# Side-chain mutations at a nanobody–phage protein interface

The target was a phage protein from Bacillota, with the sequence: MAKTNWNKTLGEVLNQQTQQKVMVSEKTGKEYTTEVVPSLNVLSIGSLEEVDGKFKYAVVDTANDLEYIIKAPNKVELKFGTQLQFKYVRGGVTTNGMGWFAADSVAVVQRNA

The starting binder was a 119-residue nanobody (VHH), with the sequence: QVQLQESGGGLVQPGGSLRLSCAASGFTFSSYNMSWVRQAPGEGREWVSTISGGGGKLYYADSVKGRFTIARDNVKNTLYLLMDSLKSDDTAVYYCARLTHSDYSRIYWGQGTQVTVSS

A model of the two together, with the target as the first chain:
């Protein structure tokens, strides 16, 4: 894995298990491998913003005491406290502390009774 | 540093009321959204309510809407949760939390206050 612009690995910043996934660069068309979190369960705080055909989700990761924003291509119905599952989350945190996270998809998780 | 201290929990009968307080220090209280989160025995943490920094936007989980009221006093740096019509399902440790709405940030939690609703 080539080094990125970010100080810490994805696994370090999100405190999650990661795996490698082959992606295709939009700029070059060439394959590259990057770390992803395969499945990430977090809580929505009810914030959803559409930017350039994708959707930014503000979430709370109560297991790790973190809050962050994840972009996904699809829209789901949500409100404060809705549990969300993001698939194949990628990204990181810059040296200035700015986060960039994106997922292949998001779904609402139903609670078991 | 950031300190959050909850108080006001206790034992109450179903249908009763309690007021929780959270004293905040170590940051500019009025600049931050504040939340209540609760955790029942053997359960994960459940978000309860959020209030904006200025107090103009209030948000509630469906499970407490109409029964709980979140409020803040930005002069006294205190967050409140007024709980009415309490049910046994409301039994939990209640935590005060500070949110930043940033791209990546740590959440600061208090130590919690126990609320027990028992007949």

The site comprised target strands and adjoining loops and helices. The binder's CDR3 ran along target residues Asp65 to Ile69, pairing with their backbone, while its framework and CDR2 met target Thr62, Asp65, Lys79 and Phe80. Residues were numbered sequentially along each chain, not by an antibody scheme.

All structures and binding changes were computed, and none was measured experimentally. Each variant was compared with its parent sequence, the best design up to that point.

## Asp103Phe

In the Asp103Phe mutant, predicted target binding was enhanced. The CDR3 aspartate had formed a backbone hydrogen bond with target Ile69 and rested against Gly99. Phenylalanine kept that bond and spread across target Val93 and Gly97 to Phe101, a largely nonpolar surface that probably suited a ring better than a carboxylate. The mutation was carried forward.

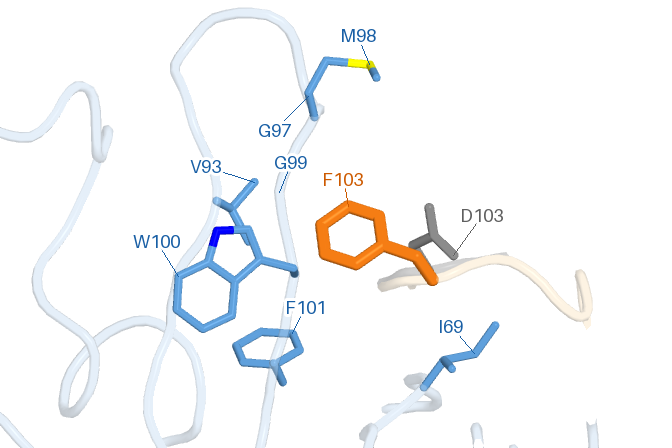
Asp103Phe, with the old side chain in gray, the new one in orange, and target Ile69, Val93 and Gly97 to Phe101 in blue. In every panel, a dashed line is a polar contact in that particular model; the text counts only contacts that most of the models share.

## Tyr104Phe

When the binder underwent Tyr104Phe, its complex was predicted to form far less readily. The CDR3 ring still lay among target Val13, Leu66, Tyr68, Val93 and Phe101, but the hydrogen bond to the Val13 backbone disappeared, and binder Phe103 lost some packing. The hydroxyl may therefore have helped position this stretch of the loop. Tyr104 was retained.

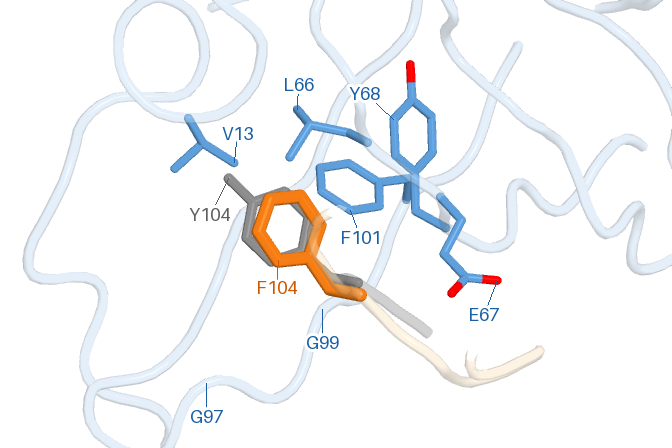
Tyr104Phe beside target Val13, Leu66, Tyr68 and Phe101.

## His101Phe/Tyr104Val

With His101Phe/Tyr104Val present, the binder's modelled hold loosened greatly. In the parent sequence, CDR3 His101 touched target Ile45 and bonded through its backbone to Glu67, while Tyr104 reached target Val13. The variant could not be placed reliably on the target, so no new contacts could explain the loss or apportion it. Both mutations were discarded.

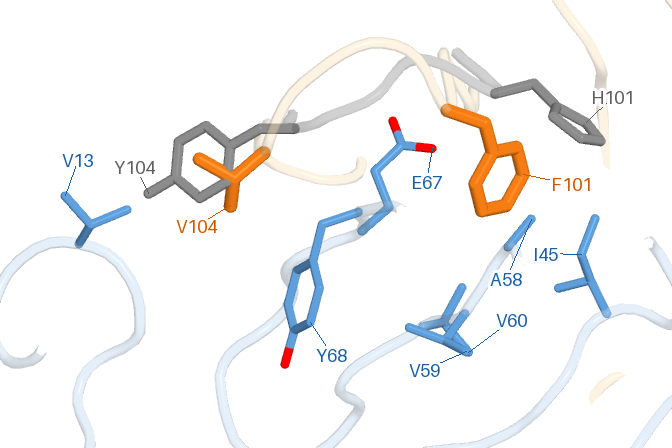
His101Phe/Tyr104Val with target Val13, Ile45, Glu67 and Tyr68.

## Thr50Met

Swapped into the parent sequence, Thr50Met greatly boosted predicted binding. The CDR2 threonine had contacted only target Phe80, whereas methionine reached Ile45 as well. Its longer, flexible, nonpolar side chain seemed to fill the space between these two loop residues. Framework Trp47 also gained packing against target Leu43 and a hydrogen bond to Thr62. Met50 joined Phe103 in the parent sequence.

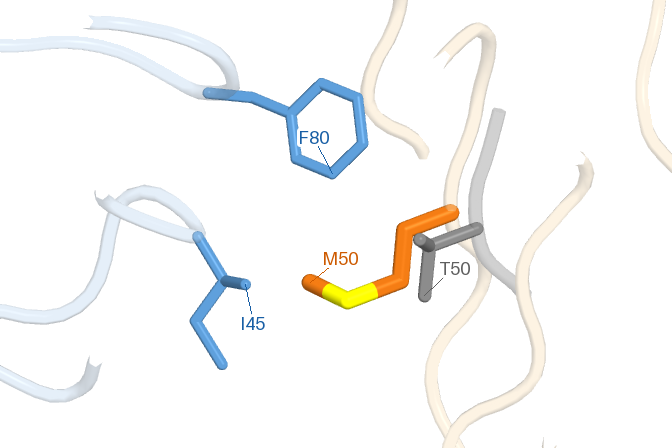
Thr50Met beside target Ile45 and Phe80.

## Leu99His

Leu99His weakened predicted binding. In CDR3, leucine's packing against target Glu67 gave way to a hydrogen bond, and binder Ser105 gained another to the same residue. However, binder His101 lost its bonds to target Ser47 and Glu67, and Trp47 its bond to target Thr62. The new polar contacts apparently did not repay these losses, and leucine was kept.

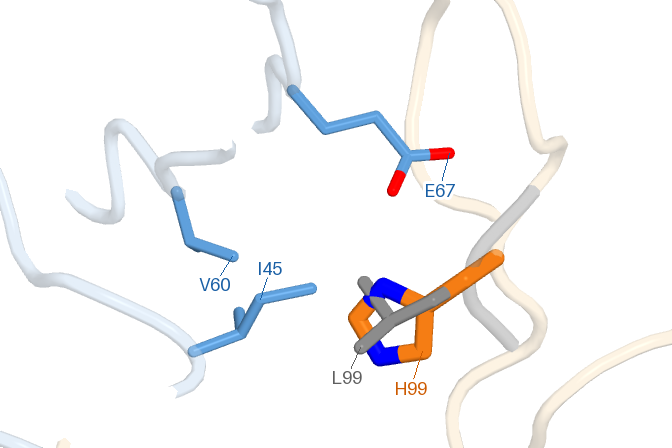
Leu99His near target Ile45, Val60 and Glu67.

## Ser102Gln/Arg106Ser

In the Ser102Gln/Arg106Ser mutant, computed binding was diminished. Both CDR3 positions only grazed the target strand around Glu67, before and after mutation, so the contacts did not explain the result. Removing a positive charge near target Asp65 and Glu67 was one possible cause. The pair was not adopted.

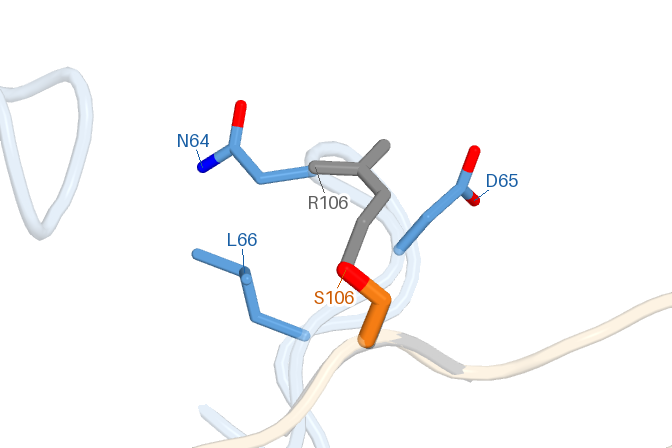
Arg106Ser alongside target Asn64, Asp65 and Leu66.

## Met50Thr/Phe103Gly

When the binder underwent Met50Thr/Phe103Gly, the complex was expected to form much less readily. Threonine kept contact with target Phe80 but fell short of Ile45. Glycine preserved the backbone bond with target Ile69 but had no side chain to cover Met98 and Gly99. The result was consistent with a need for nonpolar bulk at both positions, and the parent sequence stood.

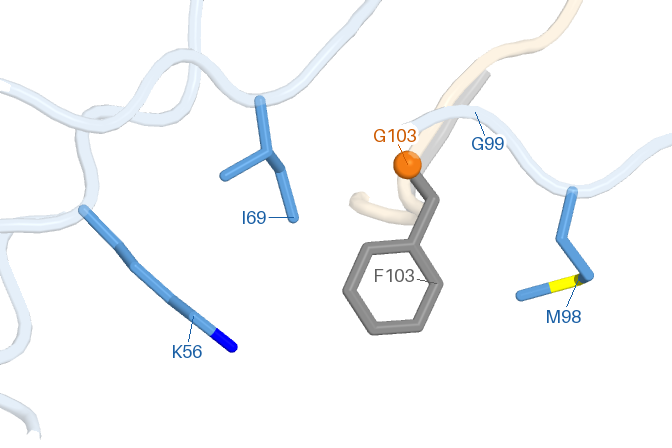
Phe103Gly with target Lys56, Ile69, Met98 and Gly99.

## Tyr59Phe/His101Tyr

With Tyr59Phe/His101Tyr present, the predicted hold on the target loosened. Either ring at CDR2 position 59 lay against target Phe80. At binder position 101, tyrosine kept the backbone bond to target Glu67 and exchanged a hydrogen bond to Ser47 for packing against Ile45, Ser47 and Ala58. These contacts did not reveal which mutation was costly, and neither was kept.

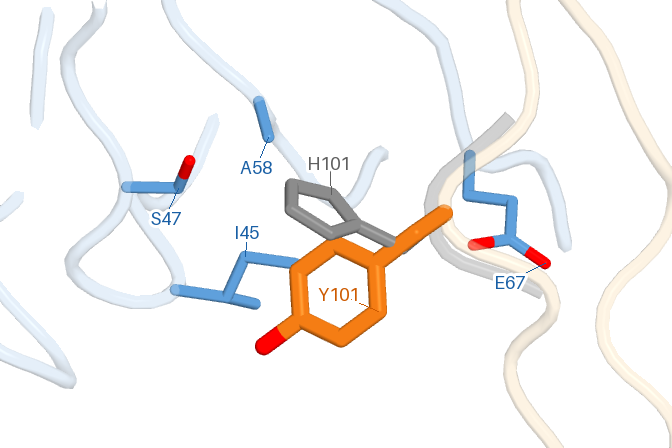
His101Tyr beside target Ile45, Ser47, Ala58 and Glu67.

## Tyr104Phe in the Met50 background

Introduced into the parent sequence that now carried Met50, Tyr104Phe impaired predicted binding, though less severely than before. The ring's packing again survived, and the only contact lost was the hydrogen bond to the backbone of target Val13. This supported a role for the hydroxyl itself, which probably satisfied a backbone polar group in otherwise hydrophobic surroundings. Tyrosine remained.

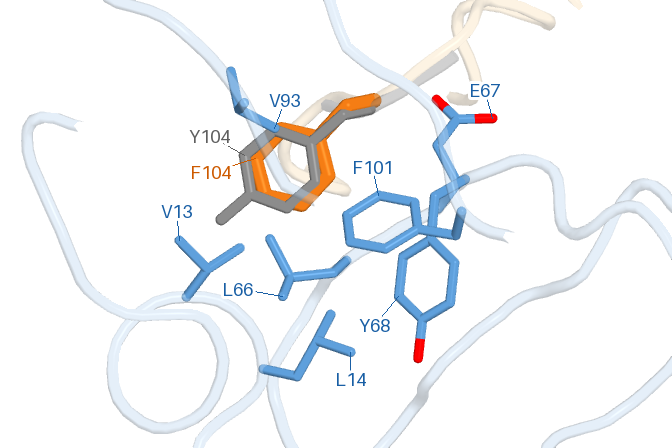
Tyr104Phe among target Val13, Leu14, Leu66, Tyr68, Val93 and Phe101.

## Ser35Glu/Ser105Asp

Ser35Glu/Ser105Asp sharply weakened predicted binding and was discarded. Ser35 in CDR1 had only brushed target Phe80, while Ser105 in CDR3 lay against target Glu67 and paired with its backbone. The variant yielded no dependable binding geometry. Repulsion from Glu67 or burial of a charge near Phe80 was plausible, but neither could be established.

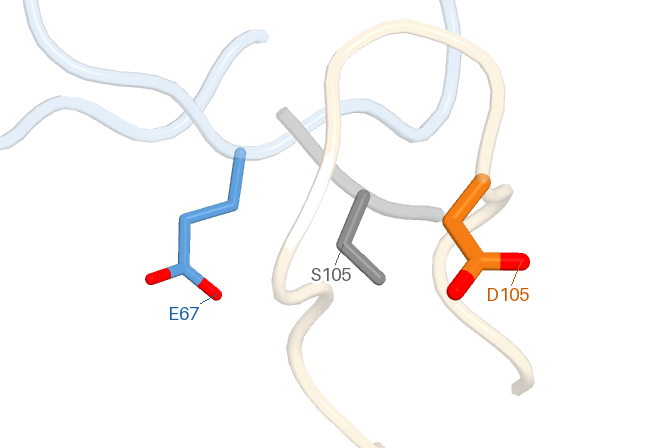
Ser105Asp with target Glu67.

## Leu99Val

In the Leu99Val mutant, modelled binding was greatly diminished. Leucine had rested against target Glu67, which the shorter valine scarcely reached, and binder His101 lost its hydrogen bond to target Ser47. Because both side chains are nonpolar, length and branching appeared to matter here. Leu99 was retained.

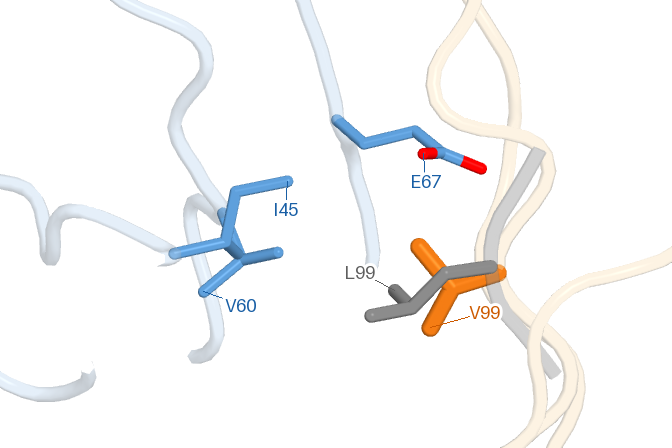
Leu99Val near target Ile45, Val60 and Glu67.

## Thr100Lys/His101Phe

When the binder underwent Thr100Lys/His101Phe, the complex was predicted to form more readily. Both CDR3 residues kept their backbone bonds to target Glu67, although the side-chain bonds from threonine to Glu67 and from histidine to target Ser47 were lost. Phenylalanine instead covered target Ile45, Ser47 and Ala58, and lysine may have complemented the nearby negative charge. Neither could be credited alone, and both were carried forward.

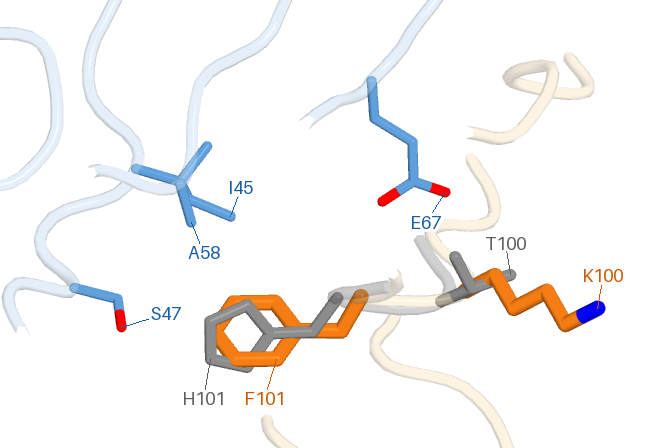
Thr100Lys/His101Phe beside target Ile45, Ser47, Ala58 and Glu67.

## Ser31Asn

With Ser31Asn present, the binder's computed hold stayed about the same. Neither residue at this CDR1 position made a persistent contact with the target, which probably explained why exchanging one small polar side chain for another mattered little. Serine was kept.

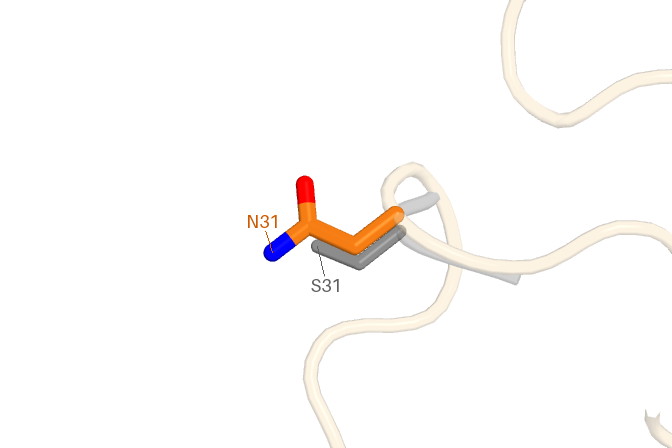
Ser31Asn, with no target residue near enough to be drawn.

## Tyr104Gly/Ser105Leu

Swapped into the parent sequence, Tyr104Gly/Ser105Leu impaired predicted binding. Glycine gave up the bond to target Val13 and all of the tyrosine's packing. Leucine kept the backbone pairing with target Glu67 but now leaned on target Phe101. Binder Phe101 shifted toward target Val60, Glu67 and Tyr68, and Phe103 lost its backbone bond with target Ile69. The loop seemed to rearrange without fully compensating, and the variant was set aside.

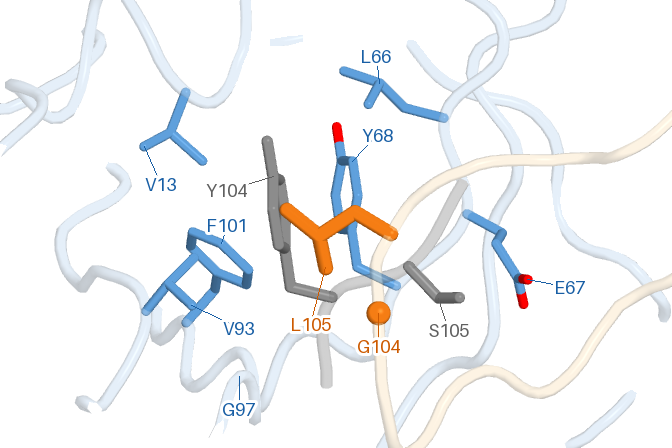
Tyr104Gly/Ser105Leu, with the old binder overlaid on the new pose, near target Val13, Leu66, Glu67, Tyr68 and Phe101.

## Ile107Tyr

Ile107Tyr greatly weakened computed binding. The CDR3 isoleucine had fitted against target Val60, Asp65, Leu66 and Glu67. Tyrosine kept the backbone pairing with Asp65 and added a hydrogen bond to it, but lost the Glu67 packing. Framework Trp47 and Trp109 each lost an interaction with target Thr62, suggesting that the larger ring disturbed its neighbours. Isoleucine was retained.

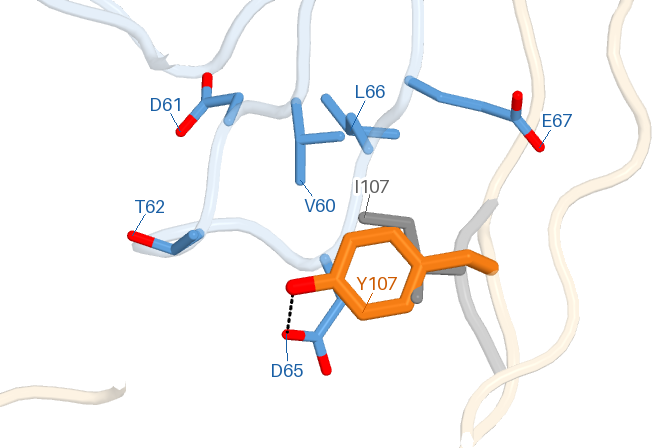
Ile107Tyr with target Val60, Thr62, Asp65, Leu66 and Glu67.

## Asn33Thr

In the Asn33Thr mutant, predicted binding was essentially preserved. Neither asparagine nor threonine engaged the target consistently, so this CDR1 position, like position 31, appeared to lie outside the working interface. The parent sequence was left unchanged.

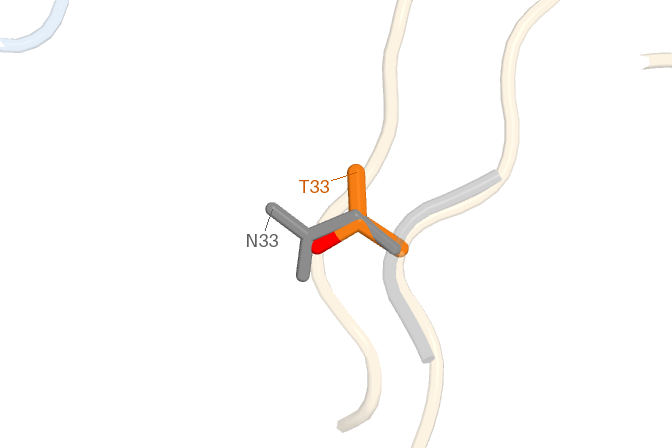
Asn33Thr, with no target residue within drawing range.

## Phe103Trp/Ser105Lys

When the binder underwent Phe103Trp/Ser105Lys, the complex was expected to form less readily. Tryptophan kept the backbone bond with target Ile69 and reached Gly97, but lost target Trp100 and Phe101. Lysine made the same contacts with target Glu67 as serine had. The larger ring may have fitted less well, although a cost from lysine could not be excluded. Neither was adopted.

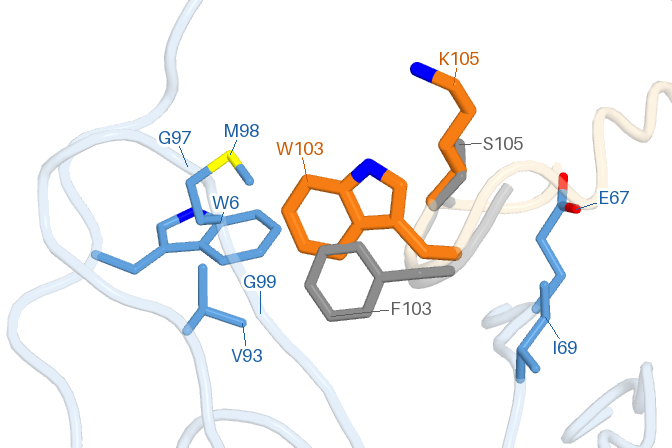
Phe103Trp/Ser105Lys beside target Glu67, Ile69, Val93 and Gly97 to Gly99.

## Met50Leu/Leu99Asn

With Met50Leu/Leu99Asn present, the modelled hold loosened. Leucine at position 50 touched target Phe80 but no longer Ile45. Asparagine, like histidine earlier, replaced packing against target Glu67 with a hydrogen bond, and framework Arg45 and Trp47 lost interactions with target Thr62. Reduced nonpolar contact at either mutated position could have been responsible, and the pair was dropped.

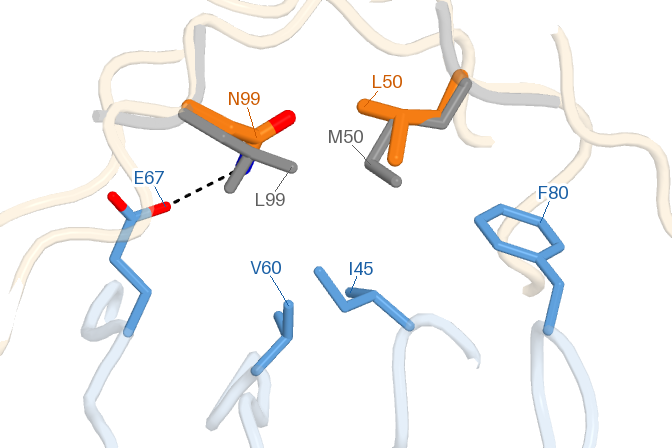
Met50Leu/Leu99Asn near target Ile45, Val60, Glu67 and Phe80.

## Leu99Ile/Ile107His

Introduced into the parent sequence, Leu99Ile/Ile107His severely impaired predicted binding. Isoleucine at position 99, β-branched like valine, made only glancing contact with target Glu67. Histidine kept the pairing with target Asp65 and gained a bond to the Leu66 backbone, but no longer lay against Val60 or Glu67. Poorer shape matching was likely, although the two effects were not separated. The variant was discarded.

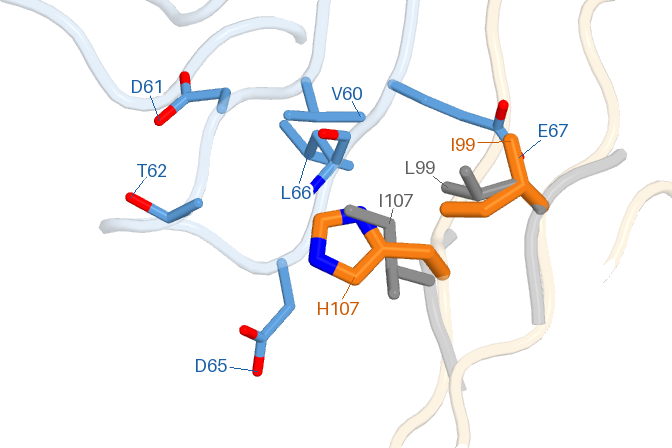
Leu99Ile/Ile107His with target Val60, Thr62, Asp65, Leu66 and Glu67.

## The final design and the target's preferences

The best design overall carried Thr50Met/Thr100Lys/His101Phe/Asp103Phe and was predicted to bind far better than the starting nanobody, with a confidently modelled interface.

Its sequence was: QVQLQESGGGLVQPGGSLRLSCAASGFTFSSYNMSWVRQAPGEGREWVSMISGGGGKLYYADSVKGRFTIARDNVKNTLYLLMDSLKSDDTAVYYCARLKFSFYSRIYWGQGTQVTVSS

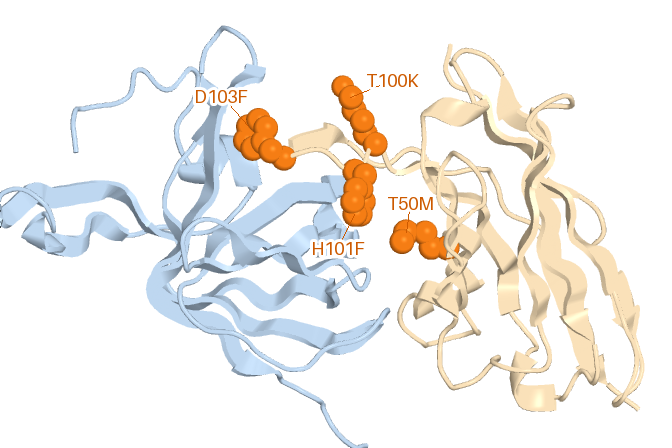
The whole final complex, with the target in pale blue, the binder in pale orange and the side chains that differ from the start as orange spheres.

The predictions favored a CDR3 whose backbone paired with target Ile69, Glu67 and Asp65 through binder positions 103, 105 and 107, flanked by closely fitted side chains. Phenylalanine suited position 103, over the target surface around Gly99, and position 104 called for tyrosine, whose hydroxyl reached target Val13. Leucine was preferred at 99 and isoleucine at 107. Binder Lys100 and Phe101 were favored as a pair, with the ring against target Ile45 and Ala58.

Outside CDR3, the predictions favored methionine at position 50, spanning target Ile45 and Phe80. Binder Trp47 and Tyr59 also covered target Phe80, binder Arg45 and Trp109 met target Thr62, and binder Asp62 formed a salt bridge with target Lys79, although none of these five was varied alone.

The predictions disfavored removing the Tyr104 hydroxyl, placing β-branched or polar residues at 99, and putting a polar ring at 107. On the less direct evidence of double mutants, they also argued against acidic residues at 35 and 105 together, and against glycine or tryptophan at 103. At positions 99 and 107, a new hydrogen bond never made up for lost packing, so the models favored preserving nonpolar fit there over adding polar contacts.